Scientist: Which surface of the FAD assembly factor SdhE does this antibody Fv cover?

The target is: MVESVLGSDLPPLGQLRWQCRRGMLELDYILIGFLDQHYPELPVEDKHLFVRMLDFEDQLLLDWVMGNVVPSDTNIRRLVGLMQKELKTT

The starting design is: VH: QVQLVQSGAEVKKPGASVKVSCKASGYTITNLIMNWVRQAPGQGLEWMGWIFPKFGKTNYAQKVQGRVTMTADTSTSTAYMDLRSLRSDDTAVYYCARLVSSSSPNYYDVWGQGTTVTVSS VL: DIVMTQTPLSLSVTPGQPASISCKSSQSLLESGGNTYFYWYLQKPGQPPQLLIYKVSNRYSGVPDRFSGSGSGTDFTLKISRVEAEDVGIYYCMQAEHPPYTFGQGTKVEIK

The predicted pose of the binder on its target:
């Protein structure tokens, strides 16, 4: 049994990048873009939240980040809002 | 049924501009990347770039960077490709297209019918 | 830019016989699992390209099972187990892993 991710340890960025590749071009752009540009600067609690968020199904993740569905979890809602804001063109 | 219908053929002189439209029906263009691909007479396919309408983001092939602008009007479900400073080697059929990346129900292989742009002096 | 090189550039095939088209990328497209954005398209005369295979080996809906895709890294193959008259056209490979997205030169398939 592999227990390498127990406790407060965050996965290596290479593993996260692999997890962000969902096999949908639109979703990959959103997740990988956020990972590359913003994840390193997140508070540790928000890094763990992002990692947990990647365990959700692709259709739900896409609906959240596109704004079709509002997450019920307040912390996920805040993180999704940040993702939406940071991806928009200035 | 999902369709992409493009504007009609254009004949232009070198140095002019062309704006090709691509109207989607049967789906909403906001949440899906739209690609533009061209094909010169007797030649292969060349990707020009894409637009992600939701975020207003674009990615252009270096060969056309600085001469192309891709836009989308979500209220009319229409994508546009504007190519400026036309040269004779821009003569091609221009396609708008979606790429299938998932088996999800909303991902269809769909290409516009093509728009012939001829650049001649 | 990733160069996609197809071989052969032309095939003349007796109906009912197999055909095989190779596509090689100038850089590895290696990704884990079946998520490599590598495609096979068929363009029939006077038509836009139509999708045959997405992500290396997944047949698009409605594509006959005589078409199969395989490969990884830099080496990819489209196979047609039994060529039929409707399979005539120009076959293109394409990568969408690394912008700019690039196509192979095309392989023209004709019936003898």
């Amino acid at each position: 049994m592999v227990e390498s991710v127990l406790g407060s340890d965050l996965p290596p960025l290479g593993q996260l990048r692999w997890q962000c590749r969902r096999g949908m071009l639109e979703l990959d752009y959103i997740l990988i873009g956020f990972l590359d540009q913003h994840y390193p600067e997140l508070p540790v609690e928000d890094k763990h939240l992002f990692v947990r968020m990647l365990d959700f199904e692709d259709q739900l993740l896409l609906d959240w980040v596109m704004g079709n569905v509002v997450p019920s979890d307040t912390n996920i809602r805040r993180l999704v809002g940040l993702m939406q804001k940071e991806l928009k063109t200035t | 049924q999902v369709q992409l219908v493009q504007s009609g053929a254009e004949v232009k002189k070198p140095g002019a501009s062309v704006k090709v439209s691509c109207k989607a029906s049967g789906y909403t263009i906001t949440n899906l990347i739209m690609n533009w691909v061209r094909q010169a007479p007797g030649q292969g396919l060349e990707w020009m770039g894409w637009i992600f309408p939701k975020f207003g983001k674009t990615n252009y092939a270096q060969k056309v960077q600085g001469r192309v602008t891709m836009t989308a009007d979500t209220s009319t479900s229409t994508a546009y490709m504007d190519l400026r400073s036309l040269r004779s080697d821009d003569t091609a059929v221009y396609y708008c297209a979606r790429l299938v990346s998932s088996s999800s129900p909303n991902y269809y292989d769909v290409w516009g019918q093509g728009t012939t742009v001829t650049v001649s002096s | 830019d990733i160069v996609m090189t197809q071989t052969p550039l032309s095939l003349s095939v007796t109906p009912g016989q197999p055909a095989s088209i190779s596509c090689k990328s100038s850089q590895s497209l290696l990704e884990s699992g079946g998520n490599t954005y590598f495609y096979w398209y068929l363009q029939k005369p006077g038509q836009p390209p139509q999708l045959l295979i997405y992500k290396v080996s997944n047949r698009y809906s409605g594509v006959p099972d005589r078409f199969s895709g395989s490969g990884s890294g830099t080496d990819f193959t489209l196979k047609i187990s039994r060529v039929e008259a409707e399979d005539v056209g120009i076959y293109y490979c394409m990568q969408a892993e690394h912008p700019p997205y690039t196509f192979g030169q095309g392989t023209k398939v004709e019936i003898k």

Colleague: The light chain meets target W18 and the loop from R21 to M24, reaching L25 and D28. The heavy chain covers M24, the helix from L25 to I30, and M66, L87 and K88. Residues marked heavy or light are the binder's, numbered sequentially along each chain; the rest are the target's. All structures and binding changes here are computed, with no measurement to confirm them.

Scientist: Each round is compared with the incumbent, the best design so far. True or false: heavy L32Y would cost some binding.

Colleague: True, a large loss is predicted. The CDR-H1 leucine rests against E26. The tyrosine variant cannot be placed reliably on the target, so the cause is unclear.

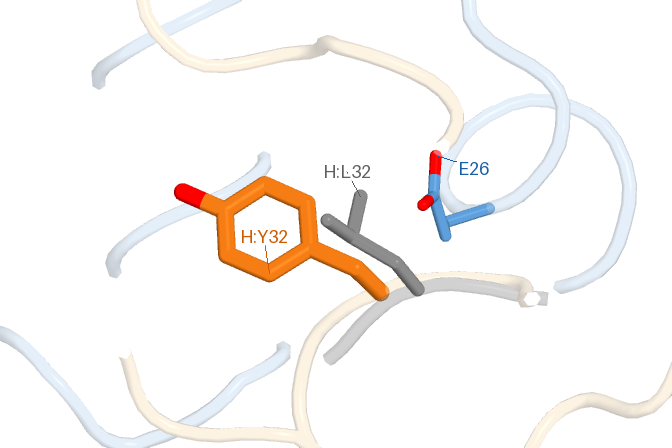
Heavy L32Y beside target E26, with the old side chain gray, the new one orange and the target's residues blue. The close-ups each come from a single predicted structure, whose polar contacts are dashed; some don't hold up in repeat predictions, and the text doesn't count them.

Scientist: I'm worried heavy F52L might wreck binding. Should I be?

Colleague: No, predicted binding hardly moves. The CDR-H2 phenylalanine touches E26, Y29, I30 and M66, whereas leucine keeps only M66. The ring's wider reach seems dispensable, but without a gain the incumbent stays.

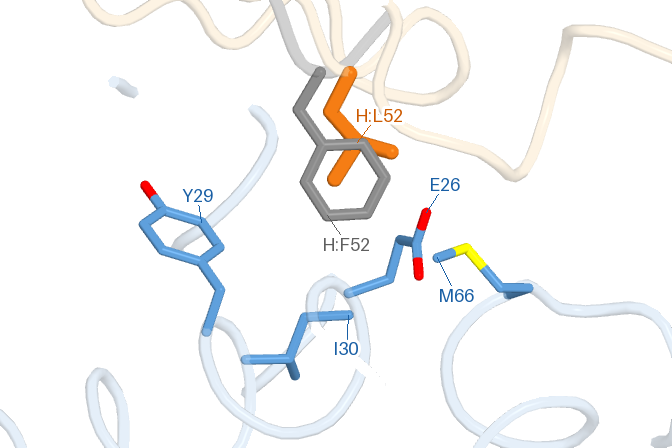
Heavy F52L with target E26, Y29, I30 and M66.

Scientist: Will the target be bound less tightly after heavy N31K+F52I?

Colleague: Yes, less tightly, by prediction. Both original residues lie against M66. The variant has no dependable bound structure, and neither mutation can be blamed alone.

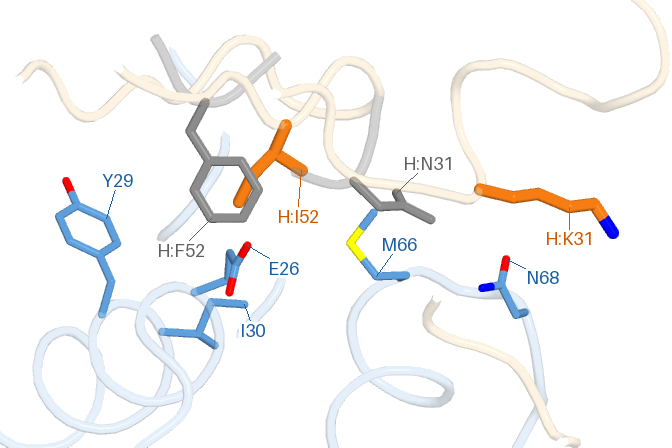
Heavy N31K+F52I with target E26, Y29, I30, M66 and N68.

Scientist: Should we consider heavy I33H + light E97Q a downgrade from the incumbent?

Colleague: Yes, a large predicted downgrade. Heavy I33 touches E26 and hydrogen-bonds to it through the backbone, while light E97 forms a salt bridge with R21. Glutamine lacks the charge for that bridge, but the new geometry is uncertain and either mutation could be responsible.

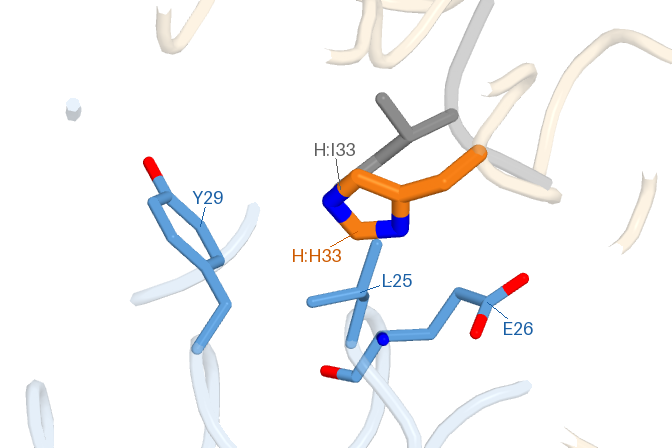
Heavy I33H with target L25, E26 and Y29.

Scientist: Evaluate the effect of light E97D on affinity.

Colleague: No discernible effect is predicted. Aspartate is shorter but keeps the salt bridge from CDR-L3 to R21, suggesting that either acid serves. The incumbent keeps glutamate.

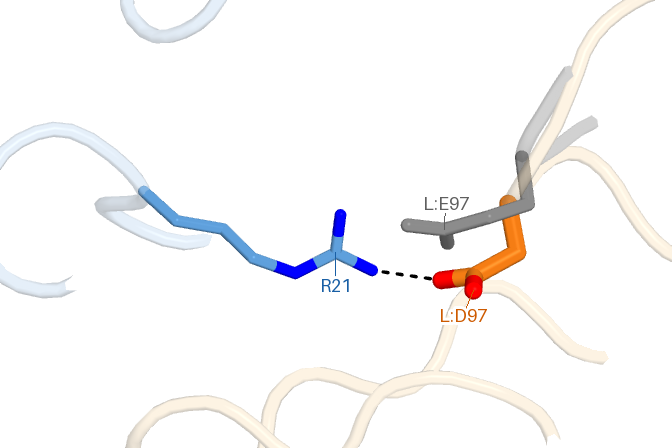
Light E97D beside target R21.

Scientist: Classify heavy F55H as affinity-enhancing, affinity-reducing or neutral.

Colleague: Strongly affinity-reducing, as modelled. This CDR-H2 phenylalanine nestles against I30, L87 and K88. The variant's placement is unresolved, but a polar histidine ring plausibly suits that largely greasy patch poorly.

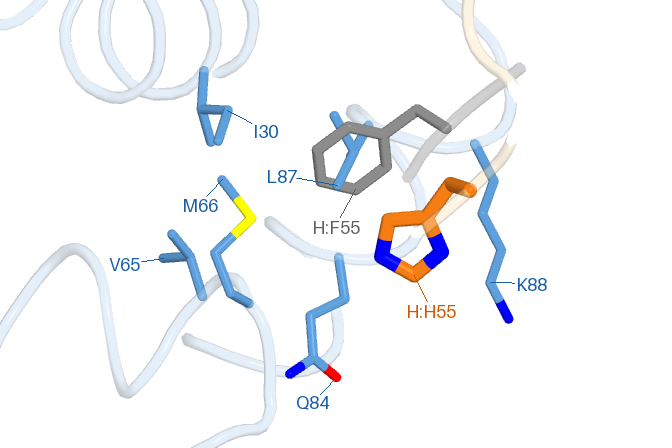
Heavy F55H with target I30, M66, L87 and K88.

Scientist: True or false: heavy F55V would give up some binding.

Colleague: True, binding is predicted to fall. Valine retains L87 but loses I30 and K88, and contacts gained elsewhere do not compensate. The position appears to need reach as well as hydrophobicity.

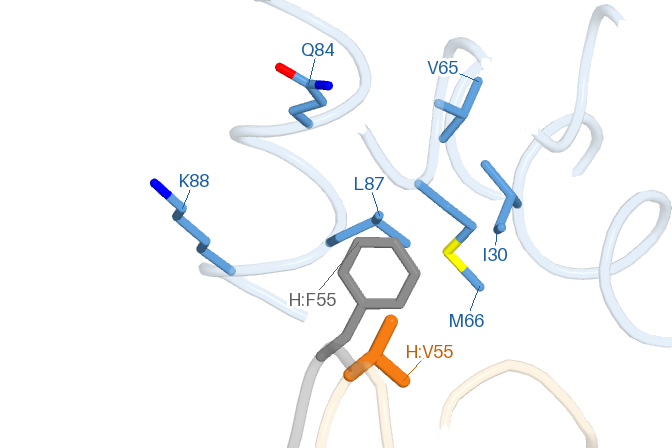
Heavy F55V with target I30, M66, L87 and K88.

Scientist: Should I worry that heavy N31Y+W50Y might spoil binding?

Colleague: Yes, it is predicted to worsen. Heavy Y31 still meets M66, but heavy Y50 loses the tryptophan's hold on Y29, and heavy F52 and K54 no longer press against M66. The smaller ring may be the trouble, though the pair leaves that open.

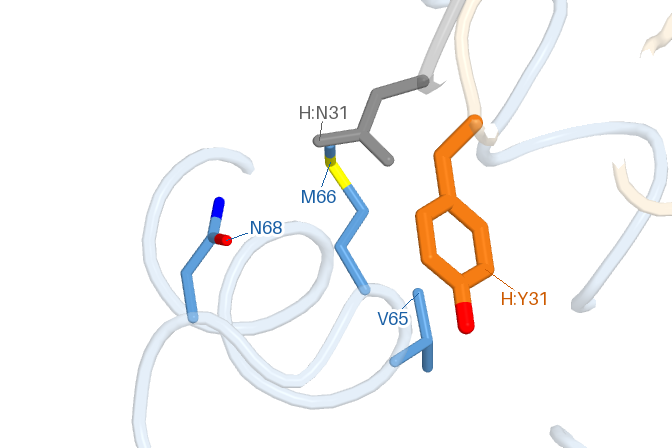
Heavy N31Y with target V65, M66 and N68.

Scientist: Will the target be held less tightly after light Y39V?

Colleague: Yes, far less tightly in the prediction. This CDR-L1 tyrosine only grazes L25, and the variant has no trustworthy placement, so contacts do not explain it. Perhaps the ring supports neighbouring loops. The starting design remains the incumbent.

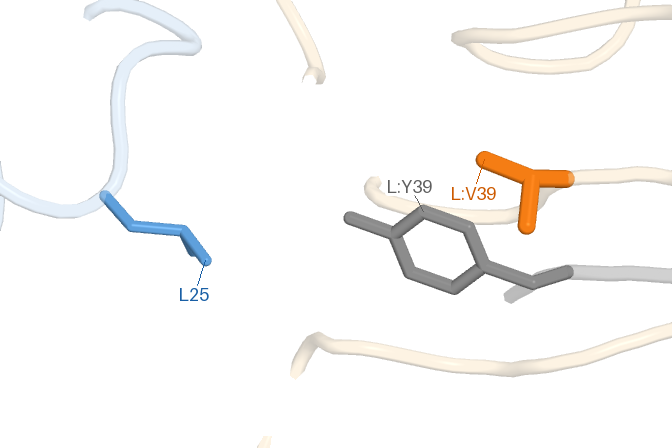
Light Y39V beside target L25.

Scientist: We would like to know whether light S32G counts as a downgrade.

Colleague: No, it is a predicted upgrade and becomes the incumbent. The CDR-L1 serine leans on W18; glycine instead hydrogen-bonds to R21 through its backbone, while light Y37 loses its R21 contact. That backbone bond may be worth more than the packing it replaces.

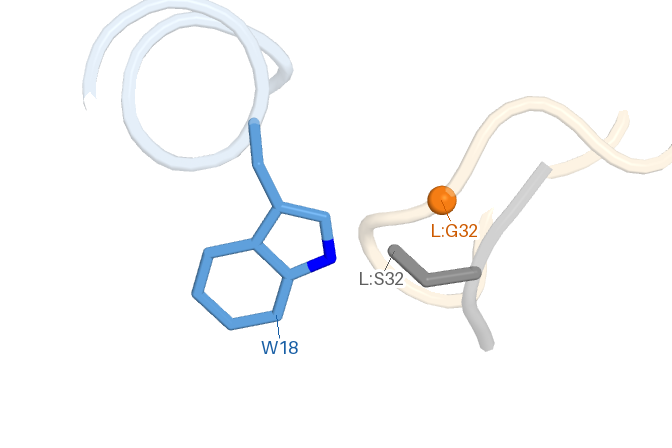
Light S32G beside target W18.

Scientist: Evaluate what light K55H does to affinity.

Colleague: Computed affinity decreases, so lysine stays. Histidine preserves the hydrogen bond from CDR-L2 to the G23 backbone and adds packing there. Elsewhere some contacts form, but heavy K54 and light Y37 lose their bonds to the backbones of M66 and M24 respectively, which may outweigh the gains.

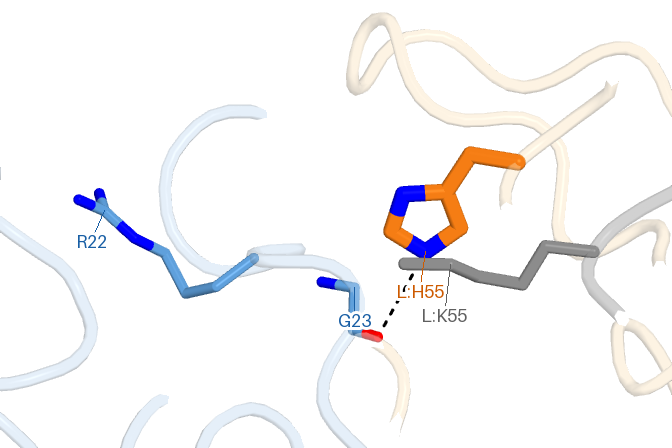
Light K55H with target R22 and G23.

Scientist: Is heavy K57M affinity-enhancing, affinity-reducing or neutral?

Colleague: Sharply affinity-reducing, by prediction. The CDR-H2 lysine lies along Y29, and no reliable arrangement emerges for methionine. Since their lengths are similar, the lysine's charged, hydrogen-bonding tip may be what matters.

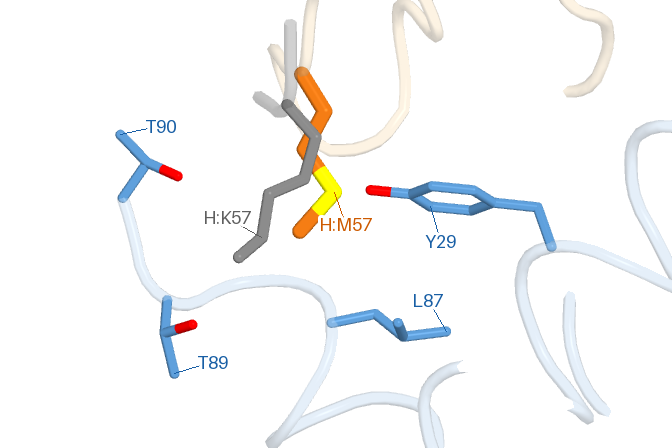
Heavy K57M with target Y29, L87, T89 and T90.

Scientist: True or false: light N35Y would cost the binder some binding.

Colleague: False; it gains predicted binding and is carried forward. Asparagine offers a backbone hydrogen bond to R21 and contact with G23. Tyrosine keeps these, lies against R21 and R22, and adds hydrogen bonds to R21, D28 and the backbones of R22 and G23. A broad ring with a polar tip seems well matched to this charged loop and its accessible backbone.

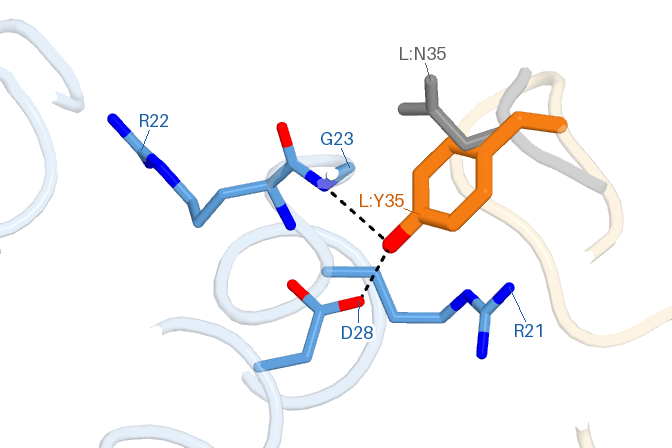
Light N35Y with target R21, R22, G23 and D28.

Scientist: I'm worried heavy I33F might ruin binding. Should I be?

Colleague: No, it is expected to enhance it, and it joins the incumbent. Phenylalanine preserves isoleucine's packing and backbone bond with E26 and extends to L25 and Y29. Covering those hydrophobic helix residues apparently outweighs losing heavy F55's contact with I30 and heavy Y107's hydrogen bond to E26.

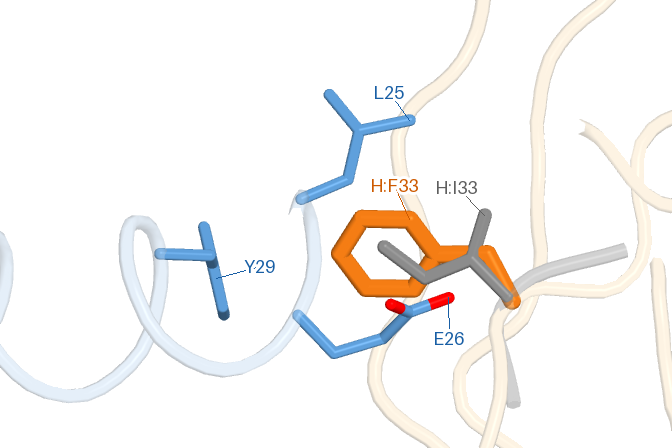
Heavy I33F with target L25, E26 and Y29.

Scientist: Will the target be bound less tightly after heavy L32H+F52L?

Colleague: No, more tightly as modelled, and both mutations are kept. Histidine only brushes E26, where leucine sat against it, and heavy L52 retains just M66. Contacts with L25 and R21 also disappear elsewhere, so the contacts do not explain the gain. Heavy F52L alone is neutral in the starting design, but the background has changed, so histidine cannot take sole credit.

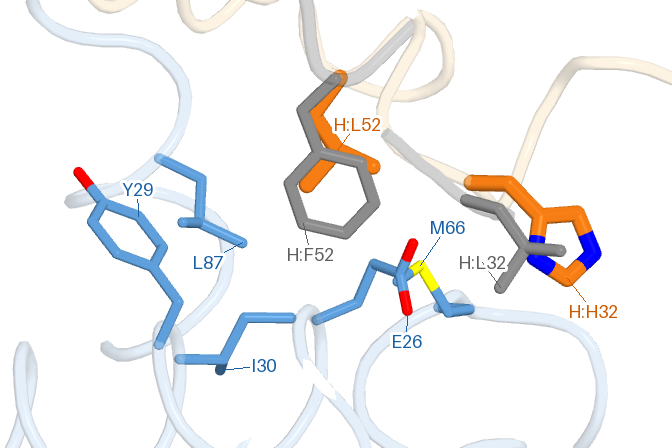
Heavy L32H+F52L with target E26, Y29, I30, M66 and L87.

Scientist: Should heavy H32Y be considered a downgrade from the incumbent?

Colleague: No, essentially a lateral move in the prediction, so histidine stays. Tyrosine makes fuller contact with E26 to no evident benefit. The same residue is very damaging in the first round, which suggests that tolerance here depends on the surrounding sequence.

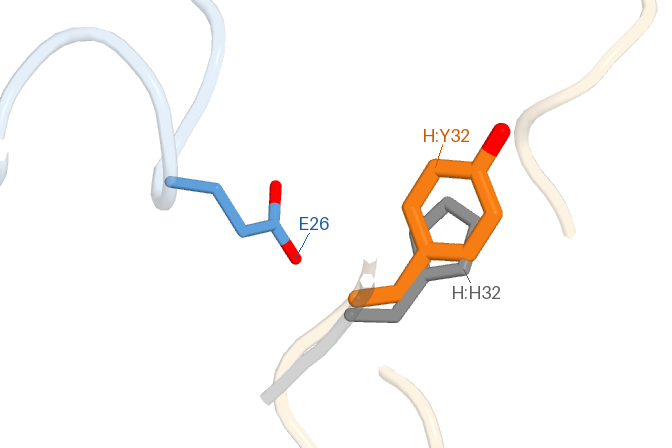
Heavy H32Y beside target E26.

Scientist: Evaluate the effect of heavy S102Y on affinity.

Colleague: There is no discernible computed effect, and serine stays. This CDR-H3 residue skims G23 and M24; tyrosine settles onto M24, and heavy L99 regains L25. Extra contact need not improve a design.

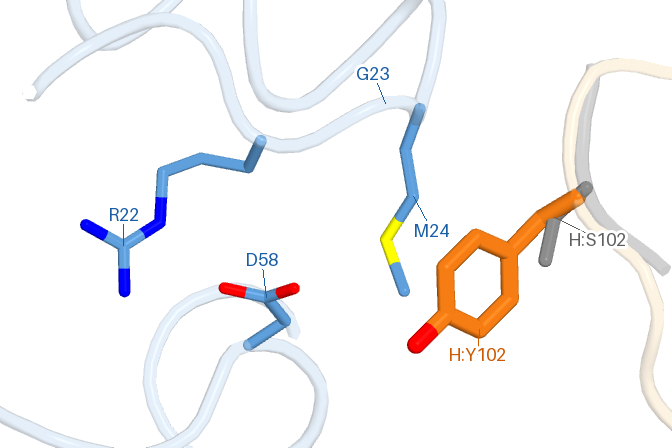
Heavy S102Y with target R22, G23, M24 and D58.

Scientist: Classify light G32E as enhancing, reducing or neutral for affinity.

Colleague: Neutral, by prediction, so glycine stays. Glutamate keeps the backbone bond to R21, touches R17 and W18, and forms a salt bridge with R17. The cost of stripping water from those charges may cancel the benefit. The shared backbone bond, rather than glycine's small size, may be what counts here.

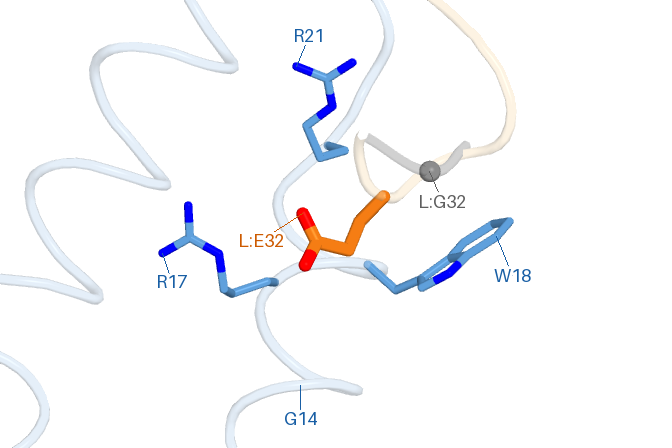
Light G32E with target G14, R17, W18 and R21.

Scientist: Which design is best overall?

Colleague: The one carrying heavy L32H+I33F+F52L and light S32G+N35Y. It is predicted to bind far better than the start, with a confidently modelled interface.

Its sequence is: VH: QVQLVQSGAEVKKPGASVKVSCKASGYTITNHFMNWVRQAPGQGLEWMGWILPKFGKTNYAQKVQGRVTMTADTSTSTAYMDLRSLRSDDTAVYYCARLVSSSSPNYYDVWGQGTTVTVSS VL: DIVMTQTPLSLSVTPGQPASISCKSSQSLLEGGGYTYFYWYLQKPGQPPQLLIYKVSNRYSGVPDRFSGSGSGTDFTLKISRVEAEDVGIYYCMQAEHPPYTFGQGTKVEIK

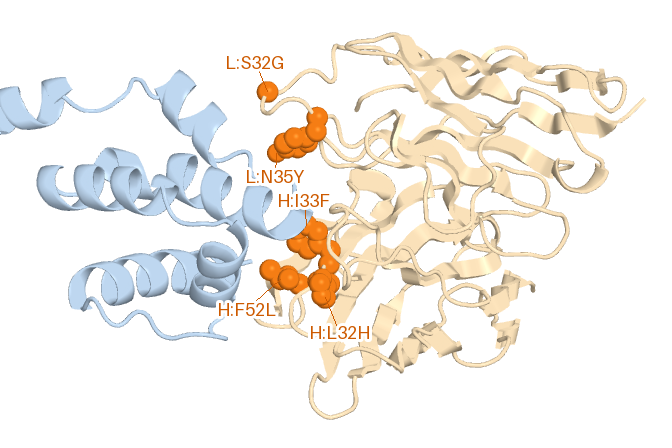
The final complex, with the target pale blue, the binder pale orange and side chains that differ from the start as orange spheres.

Scientist: What does this target want from a binder?

Colleague: Around the R21 to M24 loop and D28, the predictions favor hydrogen bonding: tyrosines at light 35 and 37, a backbone bond from light 32, lysine at light 55, and an acid at light 97 facing R21.

On the helices, they favor hydrophobic rings: phenylalanine at heavy 33 across L25, E26 and Y29, phenylalanine at heavy 55 against M66 and L87, and possibly tryptophan at heavy 50 on Y29. Leucine suffices at heavy 52, accompanied by histidine or tyrosine at heavy 32. Lysine is preferred at heavy 57, where it ends up touching L87 and bonding to the T89 backbone.

They disfavor a small or polar residue at heavy 55, methionine at heavy 57, histidine at light 55, and trimming light Y39 to valine, however little that tyrosine touches the target.